# Reading a Helical Binder Against a WD40-like Surface

The surface this binder covers is mostly greasy. Strands of the target offer leucines, a valine, alanines and tryptophans, a short helix adds more hydrophobic side chains, and a few charged residues sit among them. The target is a putative transcription factor of the WD40-like family from rosids, and the binder is an 80-residue minibinder made of helices.

Target sequence: MFQSLLLDSTGRFCLSGSSDSMIRLWDLGQQRCVHSYAVHTDSVWALASTPTFSHVYSGGRDLFLYLTDLTTRESLLLCQGEHPILQLALDDDSIWVATTDSSVNRWPAEGRNPQKIIQRGAVWGLLKHCGCR

Starting binder sequence: HRRERRRRFEARLAEAQLVYRLVTAQGKATLEIKLSFLFVMASAYRYQEAVERGASDEEVEEAFQLFRTDYDAFMDLANQ

In silico complex, binder last:
């Protein structure tokens, strides 16, 4: 199935999401696992982090979207969805979430309104042309 | 036909994942690239689920073509 692996901006540190539900921080220079984060209760398929590895967003089969402060090791449940999370993409303060129902949604959602699902064609047009205006 | 389609799917998915990791590690992953990759993963899952469920060949082929469309769009963006 899907697996998640991230490198930090220096290439020295790596975050991994595992089928055993653990998120692990690796120091590739020392060739060892520095920390393990017991955040999820099922496979972690998706990670997205700040380039400096200050925070990581995580998701997977347990339907939960978590934000973990990698320094303090505190985790915050941001959202419980209806579908497993396949992939995450972080952009500024927004996290984009792809789920197994083929939806792509942005978090945070404003109020109780459903977040607009960006269509494939709209994504291409928006980012190439409409994003400038 | 089915065996060739499966091999093409696996190769393309692996390539897209590798390219995305490289672009991300290089700091070159724009929002456009990130969102395009999200669609690749969603259509890849749909194809895999259809195969595992034993869906009709027509449904599996439709899912593969959707994945191919998402893959092509992603690769065009990532290789600019």
């Amino acid at each position: 199935m899907f697996q998640s692996l991230l490198l930090d901006s220096t290439g020295r540190f790596c975050l991994s999401g595992s089928s055993d539900s653990m998120i692990r921080l690796w120091d590739l220079g020392q060739q060892r696992c520095v920390h393990s984060y017991a955040v999820h209760t099922d496979s972690v398929w998706a990670l997205a982090s700040t380039p400096t590895f200050s925070h990581v967003y995580s998701g997977g089969r347990d339907l939960f979207l978590y934000l973990t402060d990698l320094t303090t090791r505190e985790s915050l449940l941001l959202c419980q969805g209806e579908h497993p999370i396949l992939q995450l993409a972080l952009d500024d303060d927004s996290i984009w979430v792809a789920t197994t129902d083929s939806s792509v949604n942005r978090w945070p959602a404003e109020g109780r309104n459903p977040q607009k699902i960006i269509q494939r064609g709209a994504v291409w047009g928006l980012l190439k042309h409409c994003g400038c205006r | 036909h089915r065996r060739e389609r499966r091999r093409r799917f696996e190769a393309r998915l692996a390539e897209a994942q590798l390219v995305y990791r490289l672009v991300t590690a290089q700091g070159k992953a724009t929002l456009e690239i990130k969102l395009s990759f999200l669609f690749v993963m969603a259509s890849a899952y749909r194809y895999q689920e259809a195969v595992e469920r034993g869906a009709s060949d027509e449904e599996v082929e439709e899912a593969f073509q959707l994945f191919r469309t998402d893959y092509d769009a992603f690769m065009d963006l990532a290789n600019q």

Helix 2 of the binder does most of the work. Its Leu35, Leu38 and Phe39 meet the target's Trp96, Val104 and Val123, while Met41 and Tyr45 reach the target's Phe2. Helix 3 adds Asp70, which forms a salt bridge with the target's Arg120, and Ala73, which touches the target's Trp124.

Structures and outcomes alike are computed: a prediction model's view of the interface, not a laboratory assay, decides how each design fares. Each swap is made on the working design, the best one so far, and is carried forward only if it is predicted to improve on it.

## p.Arg21Lys + p.Asp70Met

Introduced into this binder, p.Arg21Lys + p.Asp70Met is predicted to be a large setback for binding. In the working design, Arg21 on helix 1 only grazes the target's Gln3 and Leu5, while Asp70 on helix 3 pairs with the target's Arg120. The model no longer places the new binder with confidence. Methionine cannot form the salt bridge, a likely factor, but the two swaps are not separated here. The working design stays.

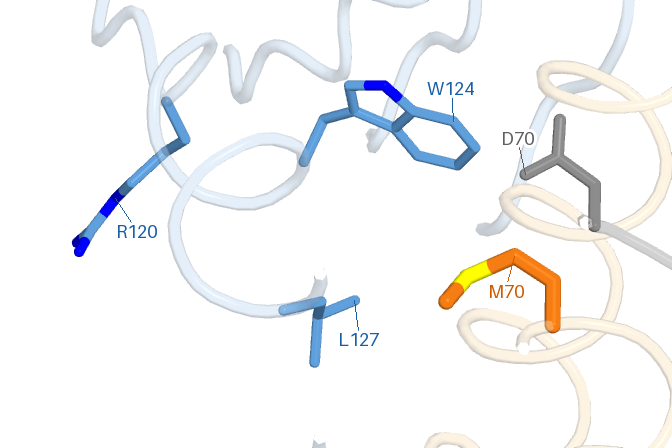
Close-up of p.Asp70Met near the target's Arg120, Trp124 and Leu127, with the old side chain gray, the new one orange and the target blue. Here and below, any dashes link polar atoms that lie close in one sampled model; a bond that most other predictions lack is treated as absent in the text.

## p.Leu38Ile + p.Ala73Leu

The variant p.Leu38Ile + p.Ala73Leu has a predicted target affinity far lower than the working design's. Leu38, in the middle of helix 2, touches six target residues, from Gln87 to Val104; Ala73 on helix 3 touches Trp124. Neither contact survives in a trustworthy pose. Isoleucine is as greasy as leucine but shaped differently, so fit may matter at 38, though the larger residue at 73 could equally be to blame. Neither swap is kept.

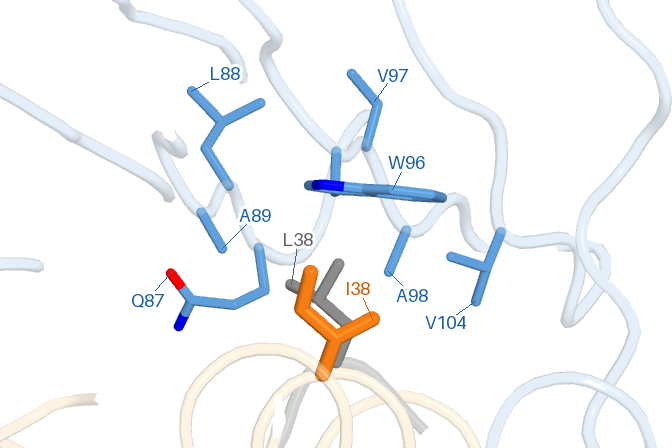
Close-up of p.Leu38Ile beside the target's Gln87, Leu88, Ala89, Trp96, Val97, Ala98 and Val104.

## p.Arg46Asn

In the binder, p.Arg46Asn is predicted to weaken binding to the target strongly. Arg46 sits on helix 2 without a steady target contact, yet with asparagine there the model loses its confident placement. The contacts do not explain this. The swap is dropped.

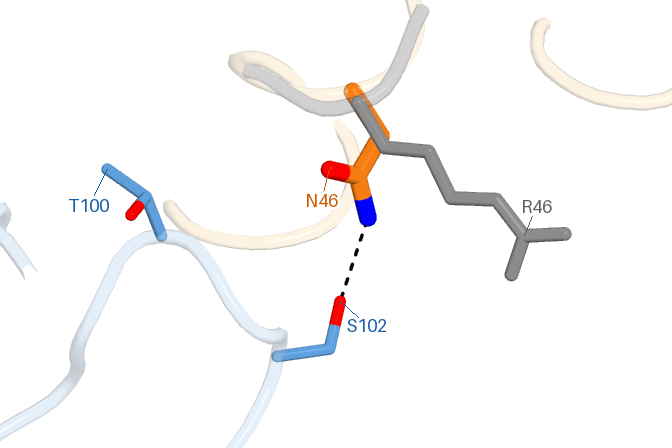
Close-up of p.Arg46Asn, with the target's Thr100 and Ser102.

## p.Glu52Met

The note on p.Glu52Met: it is predicted to leave affinity for the target about as it is. Position 52, further along helix 2, has no steady target contact with either side chain, which fits the small effect. Elsewhere, the binder's Phe39 picks up the target's Ile118, with no clear benefit. The working design is unchanged.

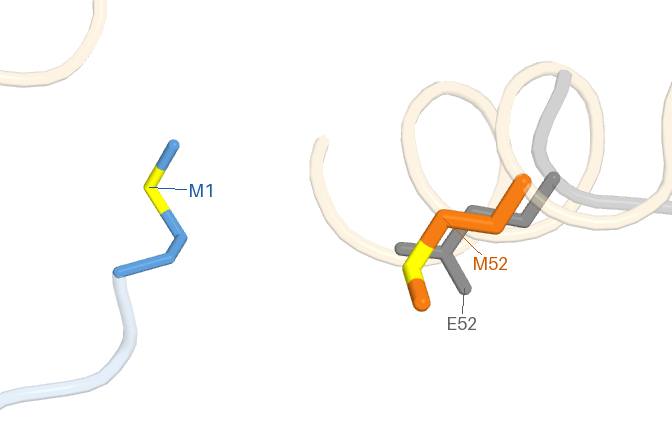
Close-up of p.Glu52Met, with the target's Met1.

## p.Asp70Arg

The predicted affinity of the p.Asp70Arg variant, set against the working design, comes out far behind. Asp70 holds a salt bridge with the target's Arg120, and this swap puts a second positive charge opposite it. Repulsion is the probable reason that no dependable pose remains. Aspartate stays at 70.

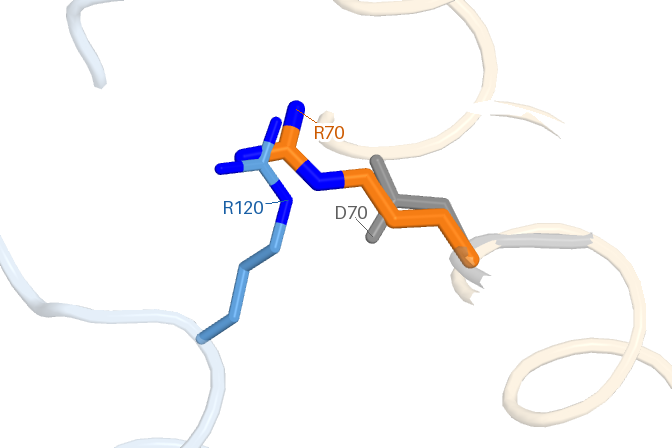
Close-up of p.Asp70Arg facing the target's Arg120, with the variant laid onto the earlier design's pose.

## p.Met41Glu

Introduced into this binder, p.Met41Glu is predicted to be a large setback for binding. Met41 on helix 2 lies against the target's Phe2 and Gln87. Glutamate brings a negative charge to a spot beside an aromatic ring, which probably costs more than it returns, and the model cannot settle the complex. Methionine stays.

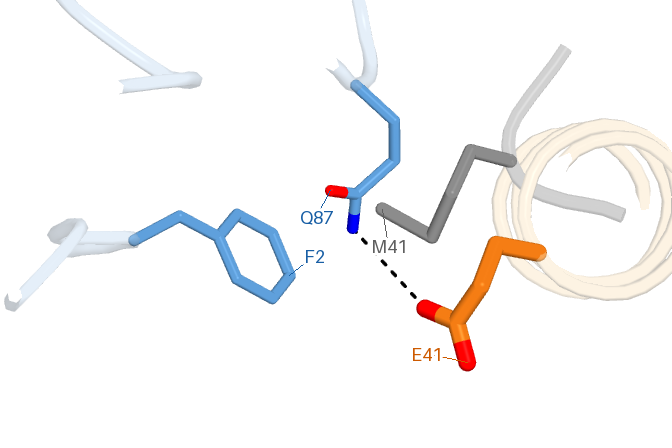
Close-up of p.Met41Glu beside the target's Phe2 and Gln87.

## p.Tyr45Trp + p.Ala73Ile

The variant p.Tyr45Trp + p.Ala73Ile has a predicted target affinity higher than the working design's, by a clear margin. On helix 2, Tyr45 touches the target's Phe2, Leu86 and Thr100; Trp45 keeps all three and adds the target's own Trp45. On helix 3, Ile73 still meets Trp124, now with a larger greasy side chain than alanine's. Added hydrophobic surface may help, but the pair does not show which swap matters. Both are carried forward.

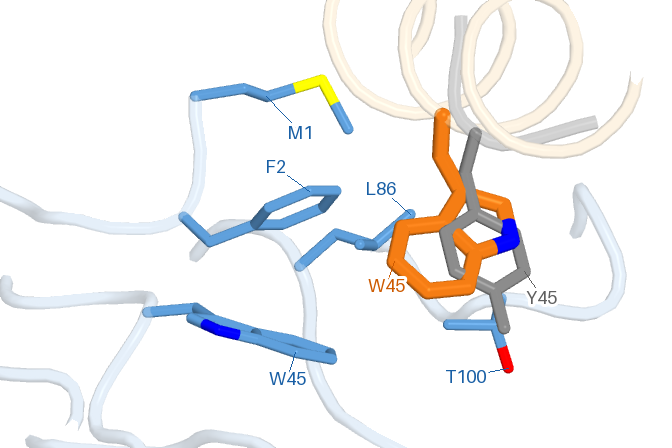
Close-up of p.Tyr45Trp among the target's Met1, Phe2, Trp45, Leu86 and Thr100.

## p.Leu35Trp

In the binder, p.Leu35Trp is predicted to weaken binding to the target strongly. Leu35 on helix 2 rests against the target's Trp96. Tryptophan is also hydrophobic but much bulkier, so a lack of room is the likely problem; the model finds no reliable pose. Leucine stays at 35.

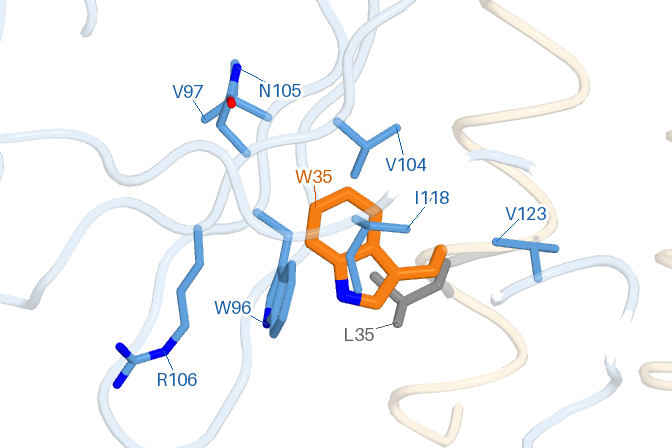
Close-up of p.Leu35Trp near the target's Trp96, Val97, Val104, Asn105, Arg106, Ile118 and Val123, with the variant laid onto the earlier design's pose.

## p.Leu38Tyr + p.Leu66Tyr

The note on p.Leu38Tyr + p.Leu66Tyr: it is predicted to weaken affinity for the target greatly. Leu38 again sits among many target residues, including Gln87, Trp96 and Val104, whereas Leu66 on helix 3 has one partner, Arg120. With both tyrosines, no confident arrangement is left. A bulkier, more polar side chain may suit the crowded site at 38 poorly, but the share of each swap is unknown. Both leucines stay.

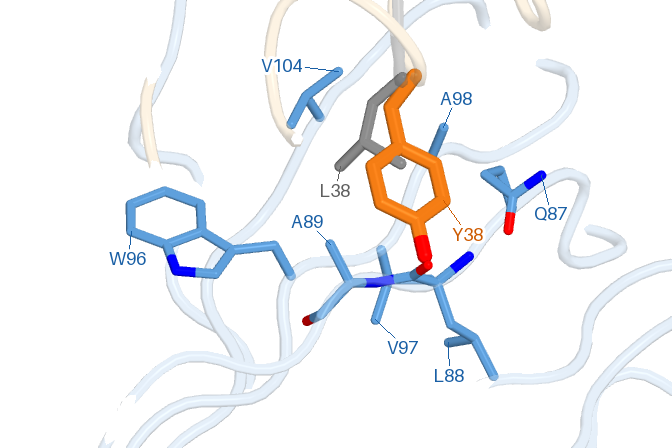
Close-up of p.Leu38Tyr among the target's Gln87, Leu88, Ala89, Trp96, Val97, Ala98 and Val104, with the variant laid onto the earlier design's pose.

## p.Phe39Asp

The predicted affinity of the p.Phe39Asp variant, set against the working design, comes out far behind. Phe39 on helix 2 covers the target's Val104, Arg120 and Val123. Aspartate could in principle attract Arg120, but it gives up the large greasy ring that meets the two valines, which probably outweighs any gain. The predicted complex loses its definition, and phenylalanine is retained.

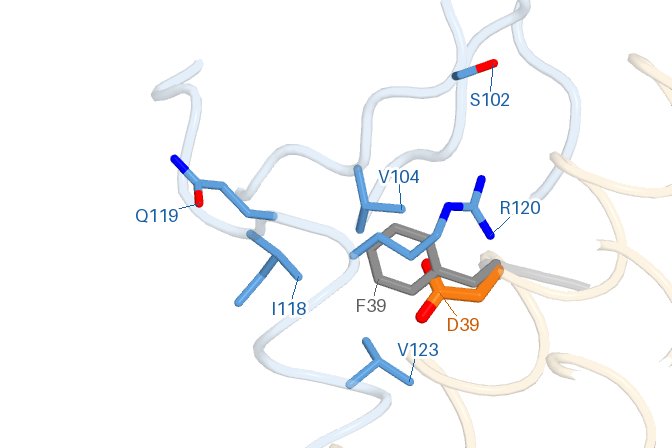
Close-up of p.Phe39Asp near the target's Ser102, Val104, Ile118, Gln119, Arg120 and Val123, with the variant laid onto the earlier design's pose.

## p.Trp45Phe

Introduced into this binder, p.Trp45Phe is predicted to be a roughly neutral change for binding. Phe45 gives up the contact with the target's Trp45 but keeps Phe2, Leu86 and Thr100. An aromatic ring remains in place, which may be enough. The working design keeps its tryptophan.

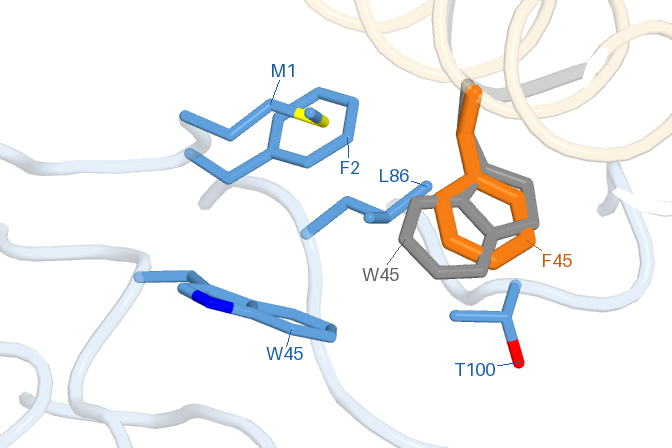
Close-up of p.Trp45Phe among the target's Met1, Phe2, Trp45, Leu86 and Thr100.

## p.Ala42Ile

The variant p.Ala42Ile has a predicted target affinity far higher than the working design's. Ala42 on helix 2 touches only the target's Ser102; Ile42 keeps that contact and adds Ala98. The binder's Lys34 also gains contact with Leu90 and a salt bridge with Asp91, while its Leu13 lets go of Met1. More hydrophobic surface at 42 is a plausible cause, though the shifts elsewhere may contribute. Isoleucine joins the working design.

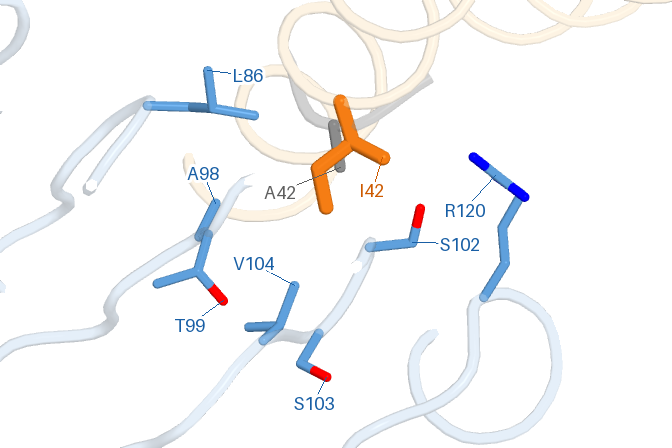
Close-up of p.Ala42Ile near the target's Leu86, Ala98, Thr99, Ser102, Ser103, Val104 and Arg120.

## p.Trp45Tyr + p.Gln80Asn

In the binder, p.Trp45Tyr + p.Gln80Asn is predicted to leave binding to the target about as it is. Tyr45, like phenylalanine before it, loses the target's Trp45 and holds Phe2, Leu86 and Thr100. Residue 80, at the loose end of the chain, has no steady contact before or after. Again, an aromatic at 45 seems sufficient. Neither swap is adopted.

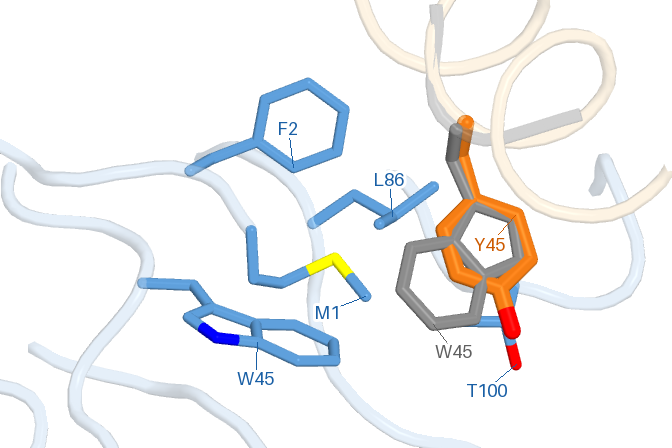
Close-up of p.Trp45Tyr among the target's Met1, Phe2, Trp45, Leu86 and Thr100.

## p.Met41Val

The note on p.Met41Val: it is predicted to leave affinity for the target much as it is. Val41 keeps Phe2 and Gln87 and adds Leu86, and the binder's Leu77 newly reaches Leu127. Valine is smaller but still hydrophobic, unlike the glutamate tried here earlier, which may be why the site accepts it. Methionine remains.

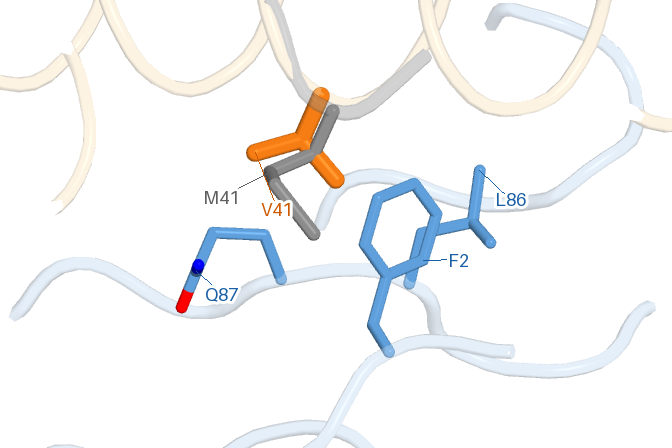
Close-up of p.Met41Val beside the target's Phe2, Leu86 and Gln87.

## p.Arg21Leu

The predicted affinity of the p.Arg21Leu variant, set against the working design, comes out clearly ahead. Arg21 on helix 1 touches the target's Leu5 and hydrogen-bonds to its backbone. Leu21 gives up that bond but lies along Leu5, Leu6 and Leu7. A greasy side chain probably suits this leucine strip better than a charged one, even though Lys34 loses its packing on Leu90 and Asp70 its packing on Arg120. Leucine is carried forward.

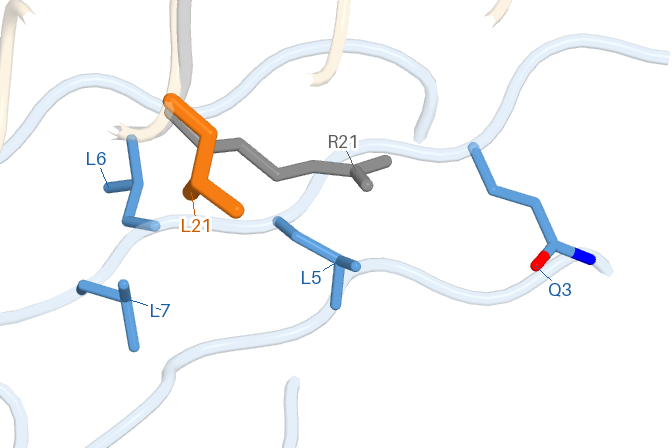
Close-up of p.Arg21Leu along the target's Gln3, Leu5, Leu6 and Leu7.

## p.Ile73Met

Introduced into this binder, p.Ile73Met is predicted to be a nearly neutral change for binding. Ile73 on helix 3 sits against the target's Trp124, and Met73 makes only slight contact with it. Both side chains are hydrophobic and larger than alanine, which may explain the similar result. Isoleucine stays.

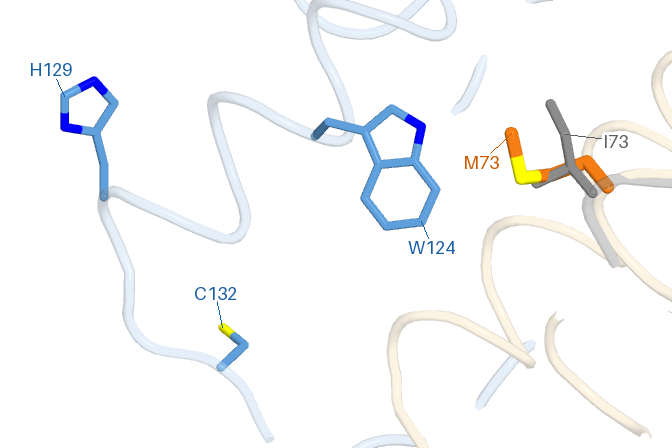
Close-up of p.Ile73Met near the target's Trp124, His129 and Cys132.

## p.Leu35Ile + p.Arg53Glu

The variant p.Leu35Ile + p.Arg53Glu has a predicted target affinity similar to the working design's. Ile35 keeps the target's Trp96 but loses Val123, and the neighboring Leu38 also loses Trp96. Residue 53 has no steady contact with either side chain. Isoleucine is close to leucine in size, so it may fit where tryptophan did not. The working design stands.

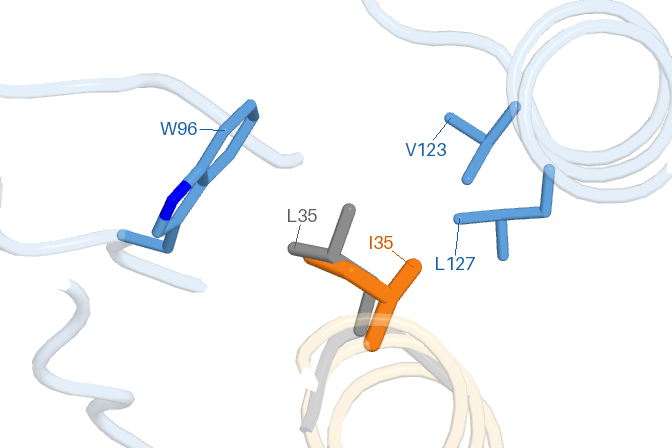
Close-up of p.Leu35Ile near the target's Trp96, Val123 and Leu127.

## The best design

The best design carries p.Arg21Leu, p.Ala42Ile, p.Tyr45Trp and p.Ala73Ile. It is predicted to bind far better than the starting design, with a confidently modelled interface.

Final binder sequence: HRRERRRRFEARLAEAQLVYLLVTAQGKATLEIKLSFLFVMISAWRYQEAVERGASDEEVEEAFQLFRTDYDIFMDLANQ

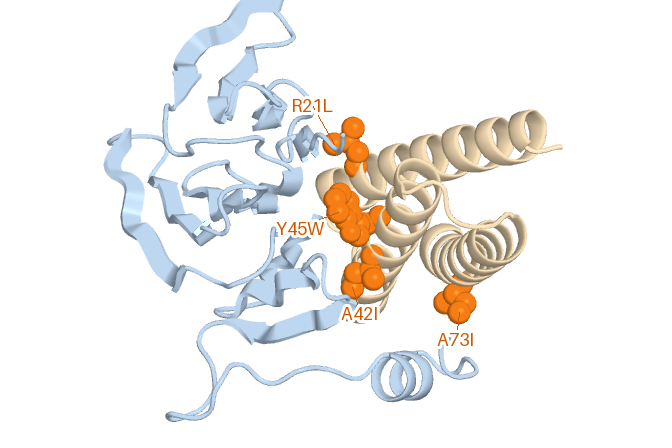
The whole final complex, target pale blue and binder pale orange, with the side chains that differ from the starting design as orange spheres.

## What this target wants from a binder

The predictions favor a greasy helix 2 as the core of the interface. Position 35 wants a mid-sized hydrophobic residue: leucine serves, isoleucine appears tolerated, and tryptophan is best avoided. Leucine is the safe choice at 38, though both alternatives were tested alongside a second swap. Position 39 favors phenylalanine over aspartate, and 41 accepts methionine or valine but not glutamate. Position 42 rewards isoleucine over alanine, the largest predicted gain from a single swap. At 45, tryptophan, phenylalanine and tyrosine score alike, so the aromatic ring seems to matter more than its type.

On the flanking helices, the predictions favor leucine at 21, against the target's Leu5 to Leu7, and a hydrophobic residue such as isoleucine or methionine at 73, against Trp124. The benefit over alanine at 73 is less certain, because it arrived together with the swap at 45. At 70, keep aspartate opposite the target's Arg120, and avoid a positive charge there.

Finally, a residue without target contacts is not automatically free to change. Position 52 tolerates a swap, yet Arg46 does not, for reasons the contacts leave open.